Interviewer: How do you grip a site where greasy leucines sit among positively charged lysines and an arginine? That is the problem posed by carbon monoxide dehydrogenase subunit G from Rhodobacterales.

The target sequence is: MELTDEIRIAAPKHVVYAALQDPDVLRRCIPGCEELTKTDDNAYEAAIVLKIGPVKARFSGNVVLDTTGGPDAMSLSGQGNGGAAGHAKGGADVTLEEVDGETILRYEAKADIGGKLAQLGSRLIKGTATKLAGMFFKSFGEIVEEARAA

The starting minibinder, of 91 residues, is: SFRERLFEALKRNFLRLGAGVVDEESVNELYDLLEEAGVDIEVFPDYFVALLEKIEKASDEVIEKLAERIVEELENGNTDFEFILEFFKQQ

A model of the two together, with the target as the first chain:
């Protein structure tokens, strides 16, 4: 499964880049996030609860960042485990470009999806991933833009 | 007919989901038929994970009833499948 998108955020590049590494910001942006803990300089562990109809499912994951290209680029790698629902392993490449004091964030993400979710085929799984990514970046942009205006 | 093709595609895909079989060609055929019926398959509805879990435990008879019910709802213009949650409560 592969996702790409481009998001414009009304904040300077260095502000956006720092916010991508801020566990308080990320905790607020990740749908269903119950826990997000920085375990090392560039490593995080998360617990996310998703409600799907009458069922709650808990997903655990970890992410490791590569910030050697900062503030222009960041790479992520990690995995998530939702038990009977499935699992994912993958990463993303993020680039930031500053235009007129605002940031254009571009990402390319790839993931291997396993377990029961894989049985539904890549079209349906990509649709869900796109929705979740959209929710994340909408919240992220709002938080970053509001913090700047304060 | 379109109705018969949709029913058979639904049944085949629900049965393979219950058996744990991955078949991109079969699932893409179903998605094409659903799109022709007006369903936006790129939207993951909230019942999605619950549906997967229920199909695994369902008998072939329940799967056929579900496939028939979906065809009926689509023929009546209903593309919202939240009824599936209540369907399985009655089984």
């Amino acid at each position: 499964m592969e996702l790409t998108d481009e998001i414009r955020i009304a904040a300077p590049k260095h502000v956006v880049y720092a916010a991508l590494q801020d566990p308080d910001v990320l905790r607020r942006c990740i749908p269903g996030c119950e826990e997000l803990t920085k375990t090392d300089d560039n490593a995080y562990e998360a617990a996310i609860v998703l409600k799907i109809g009458p069922v709650k499912a808990r997903f655990s994951g970890n992410v490791v960042l590569d910030t050697t290209g900062g503030p222009d680029a960041m790479s992520l790698s990690g995995q998530g485990n939702g038990g009977a629902a499935g699992h994912a392993k993958g990463g993303a490449d993020v680039t930031l470009e500053e235009v007129d004091g605002e940031t254009i964030l571009r990402y390319e993400a790839k993931a291997d999806i396993g377990g029961k979710l894989a049985q539904l085929g890549s079209r349906l799984i990509k649709g869900t991933a796109t929705k979740l990514a959209g929710m994340f970046f909408k919240s992220f942009g709002e938080i970053v833009e509001e913090a700047r205006a304060a | 007919s379109f109705r018969e093709r949709l029913f058979e595609a639904l049944k085949r895909n629900f049965l393979r989901l219950g058996a744990g079989v991955v078949d991109e060609e079969s699932v893409n055929e179903l998605y094409d038929l659903l799109e022709e019926a007006g369903v936006d398959i790129e939207v993951f509805p909230d019942y999605f994970v619950a549906l997967l879990e229920k199909i695994e435990k369902a008998s072939d008879e329940v799967i056929e009833k579900l496939a028939e019910r979906i065809v009926e709802e689509l023929e009546n213009g209903n593309t919202d499948f939240e009824f599936i949650l209540e369907f399985f409560k009655q089984q």

Designer: A binder has to cover nonpolar surface without leaving buried charges unpaired. Every structure we discuss, like every gain or loss in binding, is a computational estimate rather than a measurement. Each mutant is compared with its parent, the best design so far.

Interviewer: Binder Phe44, in helix 3, has no steady target contact. Is Phe44Tyr a tighter or a looser binder?

Designer: Looser, by prediction. The mutant has no reliable pose, and the contacts don't explain why an added hydroxyl matters.

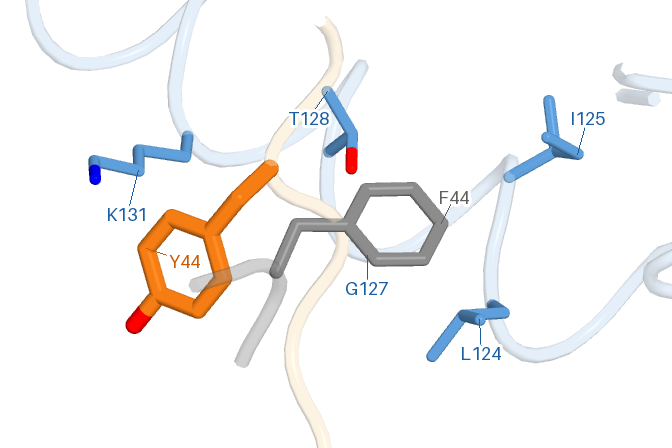
Phe44Tyr is laid onto the parent's pose near target Leu124, Thr128 and Lys131, with the old side chain gray, the new one orange and target residues blue. Here and below, any dashes link polar atoms that lie close in one sampled model; the text follows the consensus of the predictions, so the two can differ.

Interviewer: Binder Tyr31, in helix 2, hydrogen-bonds to the target's Leu120 backbone and rests against its Arg123 and Leu124. What is the expected effect of Tyr31Phe together with Phe44Tyr?

Designer: They are expected to diminish binding, and the pose is uncertain. Phenylalanine cannot make that hydrogen bond, but Phe44Tyr already fares worse alone, so I can't isolate the bond's worth.

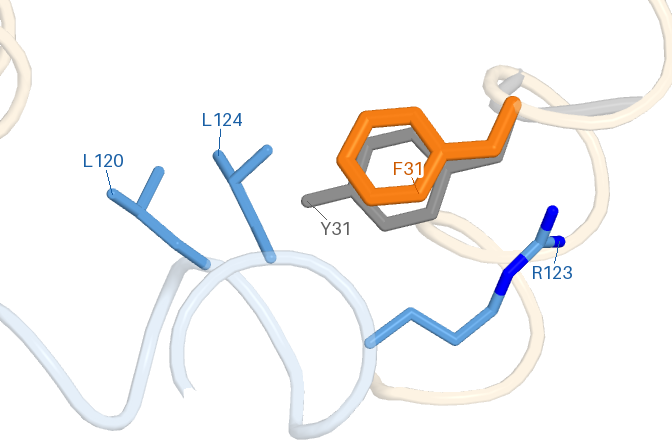
Tyr31Phe is overlaid on the parent's pose beside target Leu120, Arg123 and Leu124.

Interviewer: Gly20, in a binder loop, grazes target Gln119. True or false: Gly20Asn binds less well than the parent.

Designer: True, as modelled. No dependable pose emerges; perhaps the loop needs glycine's backbone freedom.

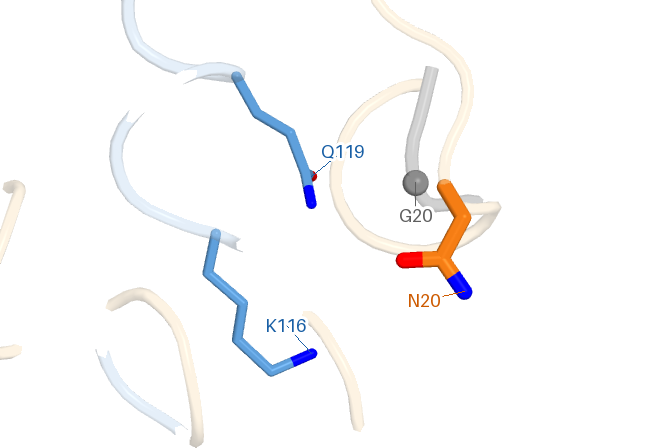
Gly20Asn is overlaid on the parent's pose near target Lys116 and Gln119.

Interviewer: Binder Glu24, in helix 2, touches target Gly121 and hydrogen-bonds to the backbone of target Ser122. Binder Phe48, in helix 3, has no consistent contact. Does Glu24Gln with Phe48Leu qualify as an improvement?

Designer: It doesn't; predicted binding goes down. With the placement unresolved, the lost charge, the lost ring or both could be responsible.

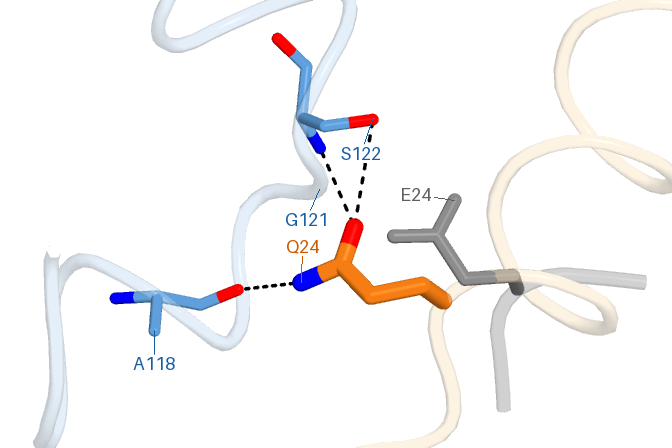
Glu24Gln appears with target Ala118, Gly121 and Ser122.

Interviewer: Binder Leu52, in helix 3, lies against target Lys116. Is Leu52Lys tighter or looser?

Designer: Looser in the prediction, with no trustworthy pose. Putting a positive charge beside a lysine is a plausible cause.

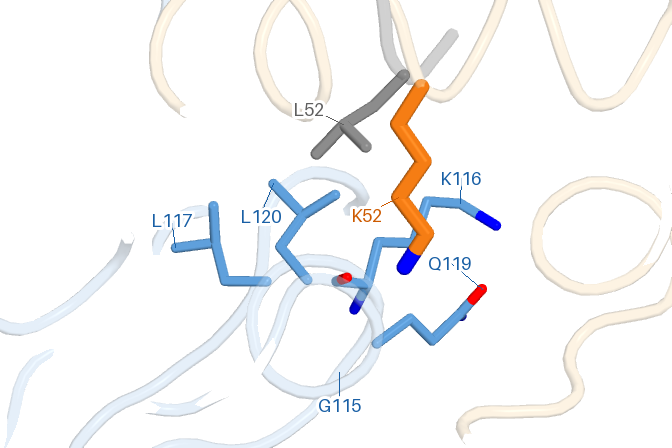
Leu52Lys is overlaid on the parent's pose near target Lys116, Leu117 and Leu120.

Interviewer: What should we expect from Glu24Leu with Leu52Gln, changing the residues that meet target Gly121, Ser122 and Lys116?

Designer: Weaker binding is expected. The new contacts are uncertain, but one mutation removes a hydrogen-bonding group and the other makes a nonpolar side chain polar. Either might hurt.

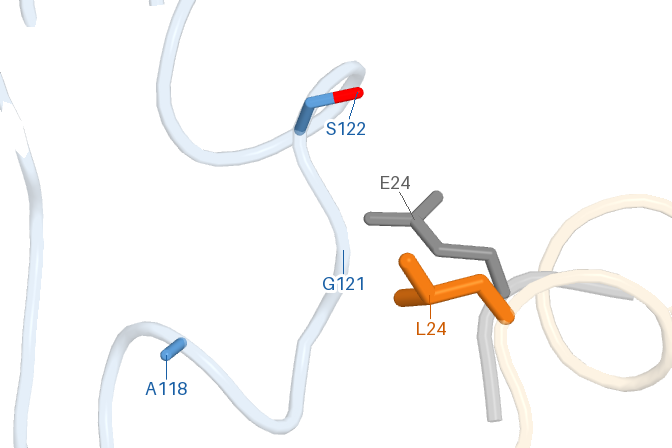
Glu24Leu is overlaid on the parent's pose near target Gly121 and Ser122.

Interviewer: Binder Glu56, in helix 3, forms a salt bridge with target Lys116. True or false: Glu56Lys falls short of the parent.

Designer: True, it is predicted to bind less well. It can't be placed reliably, but reversing the charge probably turns attraction into repulsion.

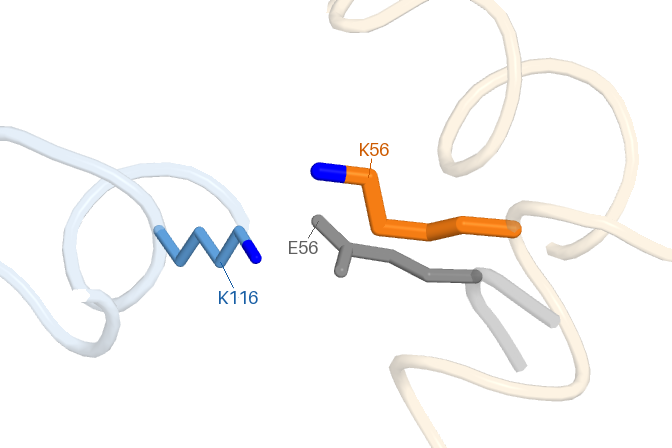
Glu56Lys appears with target Lys116.

Interviewer: Back to binder Glu24, beside target Gly121 and Ser122. If I can only afford mutants that improve binding, does Glu24Arg qualify?

Designer: It doesn't; computed binding drops, and the pose is unclear. Glutamate may suit this positively charged stretch of target, which would fit the glutamine and leucine mutants too, though each carries a second mutation.

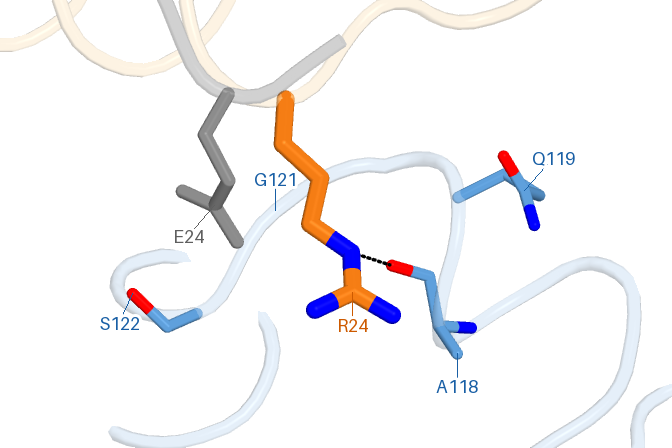
Glu24Arg appears with target Gln119, Gly121 and Ser122.

Interviewer: Binder Val27, in helix 2, brushes target Leu120 and Gly121, while binder Val43, in helix 3, has no lasting contact. Is Val27Ala with Val43Glu tighter or looser?

Designer: Tighter, by prediction, so both mutations enter the parent. Glu43 forms a salt bridge with target Lys131, Ala27 lightly touches target Gln119, Leu120 and Gly121, and binder Leu52 now meets target Pro54. The charge pair or the smaller side chain could help, but neither is tested alone.

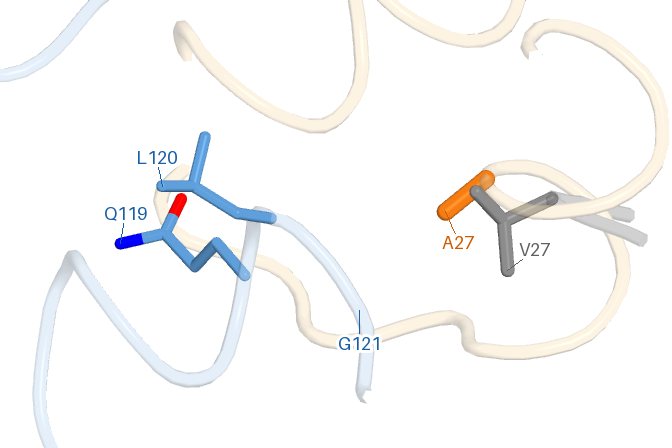
Val27Ala appears with target Gln119, Leu120 and Gly121.

Interviewer: Binder Leu17, in helix 1, leans on target Gln119. What is the expected effect of Leu17Ile?

Designer: It is expected to diminish binding. There is no convincing pose, though isoleucine's branch next to the backbone may fit this helical position less well.

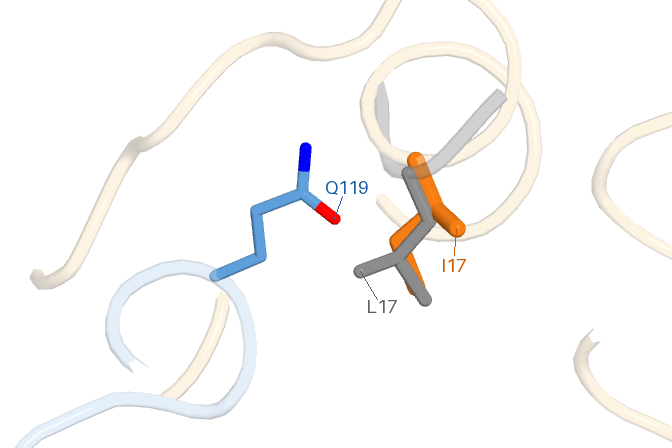
Leu17Ile appears with target Gln119.

Interviewer: In this parent, Asp46 of binder helix 3 makes a salt bridge with target Lys51. True or false: Asp46Val binds less well.

Designer: False; it is predicted to bind better, and becomes the parent. Val46 nestles against Leu50, Ile52 and Ala57 on the target's strands, and the pose shifts. Binder Asn28 gains contact with target Arg123, while binder Glu42 touches target Lys131 and binder Asp40 forms a salt bridge with it.

The binder's Glu43 loses its own bridge, and its Val22 and Tyr31 leave target Ala118 and Arg123, respectively. Covering the nonpolar patch seems to outweigh these losses.

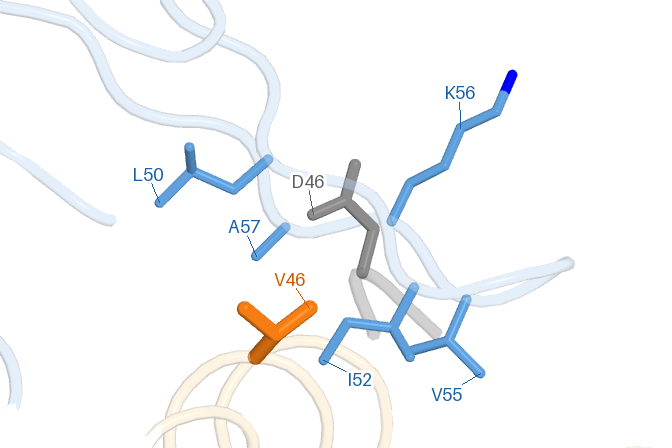
Asp46Val appears near target Leu50, Ile52 and Ala57, with the old binder laid onto the new pose.

Interviewer: Binder Ala27 now just skims target Leu120. Does Ala27Lys qualify as an improvement?

Designer: It doesn't; predicted binding falls sharply. Lys27 hydrogen-bonds to the target's Gln119 backbone and presses on its Gln119, Leu120 and Gly121, and binder Val49 reaches target Leu117. But binder Arg16 and Val22 lose their hydrogen bond and packing with target Gln119, and binder Asn28 leaves target Arg123. The long side chain apparently makes its contacts at its neighbours' expense.

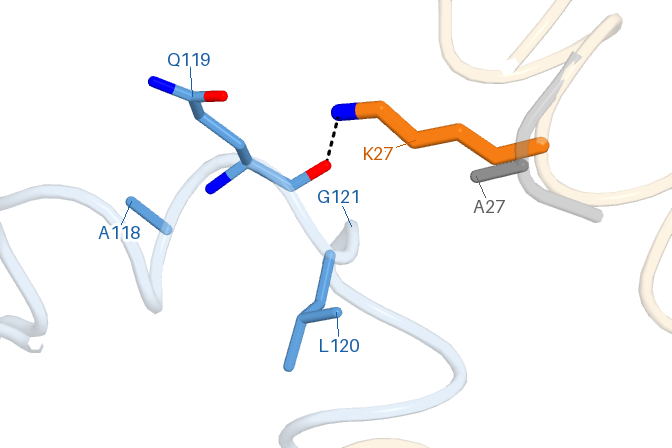
Ala27Lys appears with target Gln119, Leu120 and Gly121.

Interviewer: Binder Leu52 currently sits against target Ala85 and Lys116. Is Leu52Tyr tighter or looser?

Designer: Tighter as modelled, and it is carried forward. Tyr52 keeps both contacts and adds target Ala84, while binder Val49 settles on target Leu117. A broad, uncharged ring probably covers this surface better than leucine, or the earlier lysine and glutamine.

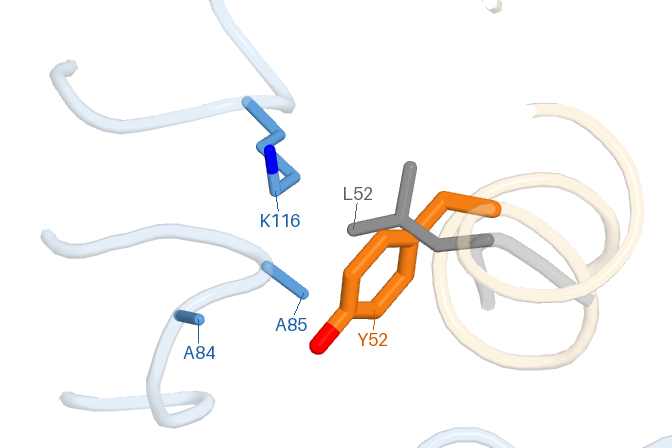
Leu52Tyr appears with target Ala84, Ala85 and Lys116.

Interviewer: Binder Leu17 still meets target Gln119, and Ile41, in binder helix 3, lies against target Leu124. What is expected of Leu17Ile with Ile41Leu?

Designer: Reduced binding is expected. Ile17 keeps its contact, but Leu41 hardly reaches target Leu124. The bridge to target Lys131 passes from binder Asp40 to Glu42. Binder Val22 and Phe48 gain target Ala118 and Gln119, respectively, while binder Glu42 and Val49 lose target Gly127 and Leu117. Altered branching may unsettle the fit, but Leu17Ile also fares worse alone, so Ile41Leu's share is unknown.

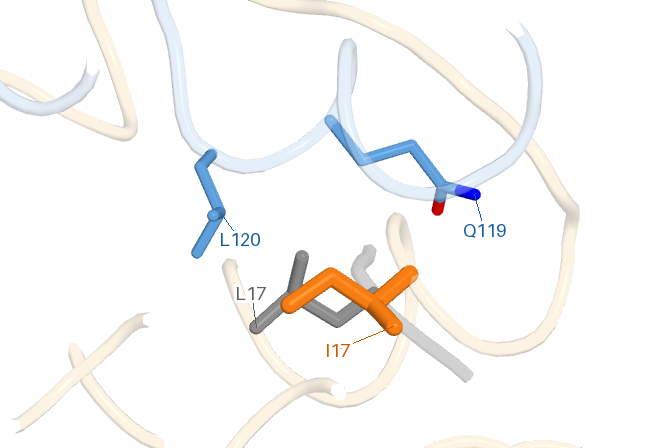
Leu17Ile appears with target Gln119 and Leu120.

Interviewer: With Tyr52 in the parent, binder Ala27 still only grazes target Leu120. True or false: Ala27Lys binds less well here.

Designer: True, far less well by prediction, and this time without a reliable pose. That again suggests little room for a long, charged side chain.

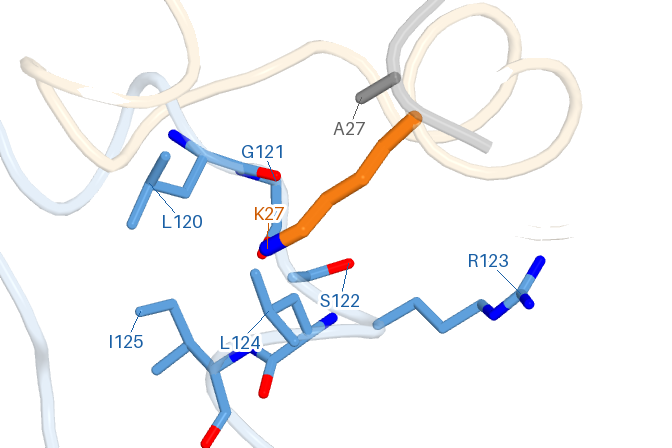
Ala27Lys is overlaid on the parent's pose near target Leu120, Gly121 and Arg123.

Interviewer: Binder Pro45, in helix 3, tucks against target Leu120, Leu124 and Thr128. Does Pro45Phe qualify as an improvement?

Designer: It doesn't; computed binding drops steeply, and the placement is uncertain. Phenylalanine may be too bulky for this spot, or proline may help shape the early part of the helix.

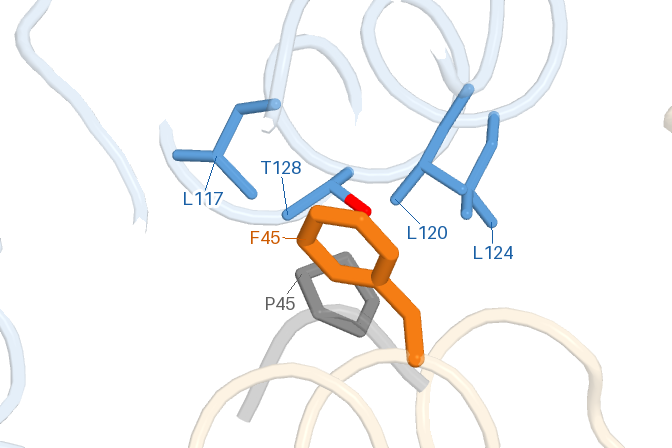
Pro45Phe appears with target Leu117, Leu120, Leu124 and Thr128.

Interviewer: Binder Glu42, in helix 3, touches target Gly127 and Lys131, and its backbone hydrogen-bonds to target Thr128. Is Glu42Tyr tighter or looser?

Designer: Tighter in the prediction, so it is kept. Tyr42 lies along target Leu124, Gly127, Thr128 and Lys131. Glycine's lack of a side chain probably leaves a shallow hollow on that helix for the ring to cover.

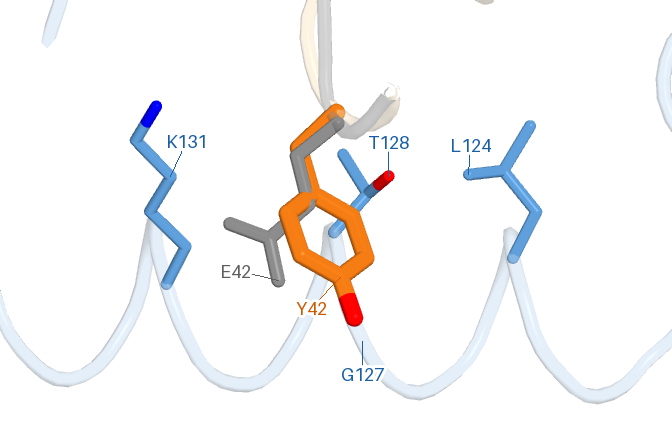
Glu42Tyr appears with target Leu124, Gly127, Thr128 and Lys131.

Interviewer: Which design is best overall?

Designer: The one carrying Val27Ala, Glu42Tyr, Val43Glu, Asp46Val and Leu52Tyr. It is predicted to bind far better than the start, with a confidently modelled interface.

Its sequence is: SFRERLFEALKRNFLRLGAGVVDEESANELYDLLEEAGVDIYEFPVYFVALYEKIEKASDEVIEKLAERIVEELENGNTDFEFILEFFKQQ

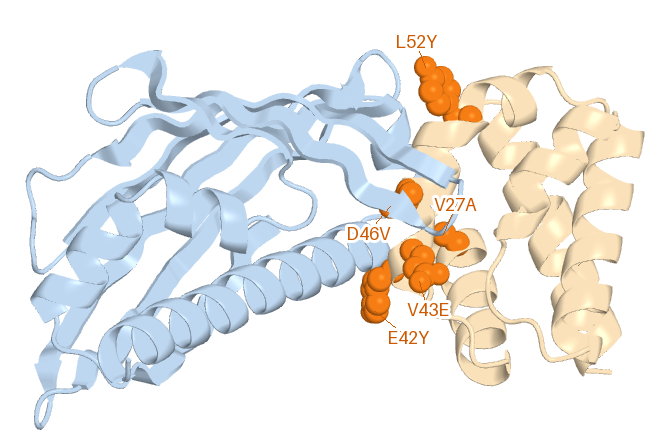
The whole final complex shows the target in pale blue and the binder in pale orange, with side chains that differ from the start as orange spheres.

Interviewer: So what does this target want from a binder?

Designer: The predictions favor nonpolar and aromatic side chains along binder helix 3. In the final model, Val46 covers target Leu50, Ile52 and Val55, Tyr52 meets target Ala85 and Lys116, and Tyr42 and compact Pro45 lie against target Leu124 and Thr128. Binder Ile41, Tyr47, Phe48 and Val49 extend that surface, while Glu82 and Leu85 of binder helix 5 reach target Pro54.

Around this core, they favor acidic partners for the target's positive charges: binder Asp32, Asp40 and Glu56 for target Arg123, Lys131 and Lys116, respectively. Binder Glu43 ends up against target Ile52, without its earlier salt bridge. Binder Arg16, Glu24 and Tyr31 supply hydrogen bonds to the target's backbone.

They also favor keeping the binder's Leu17, Gly20 and Phe44, and avoiding positive charge at its positions 24, 52 and 56, lysine at 27 and a bulky ring at 45. Added bulk seems to pay where it covers open target surface without displacing the contacts around it.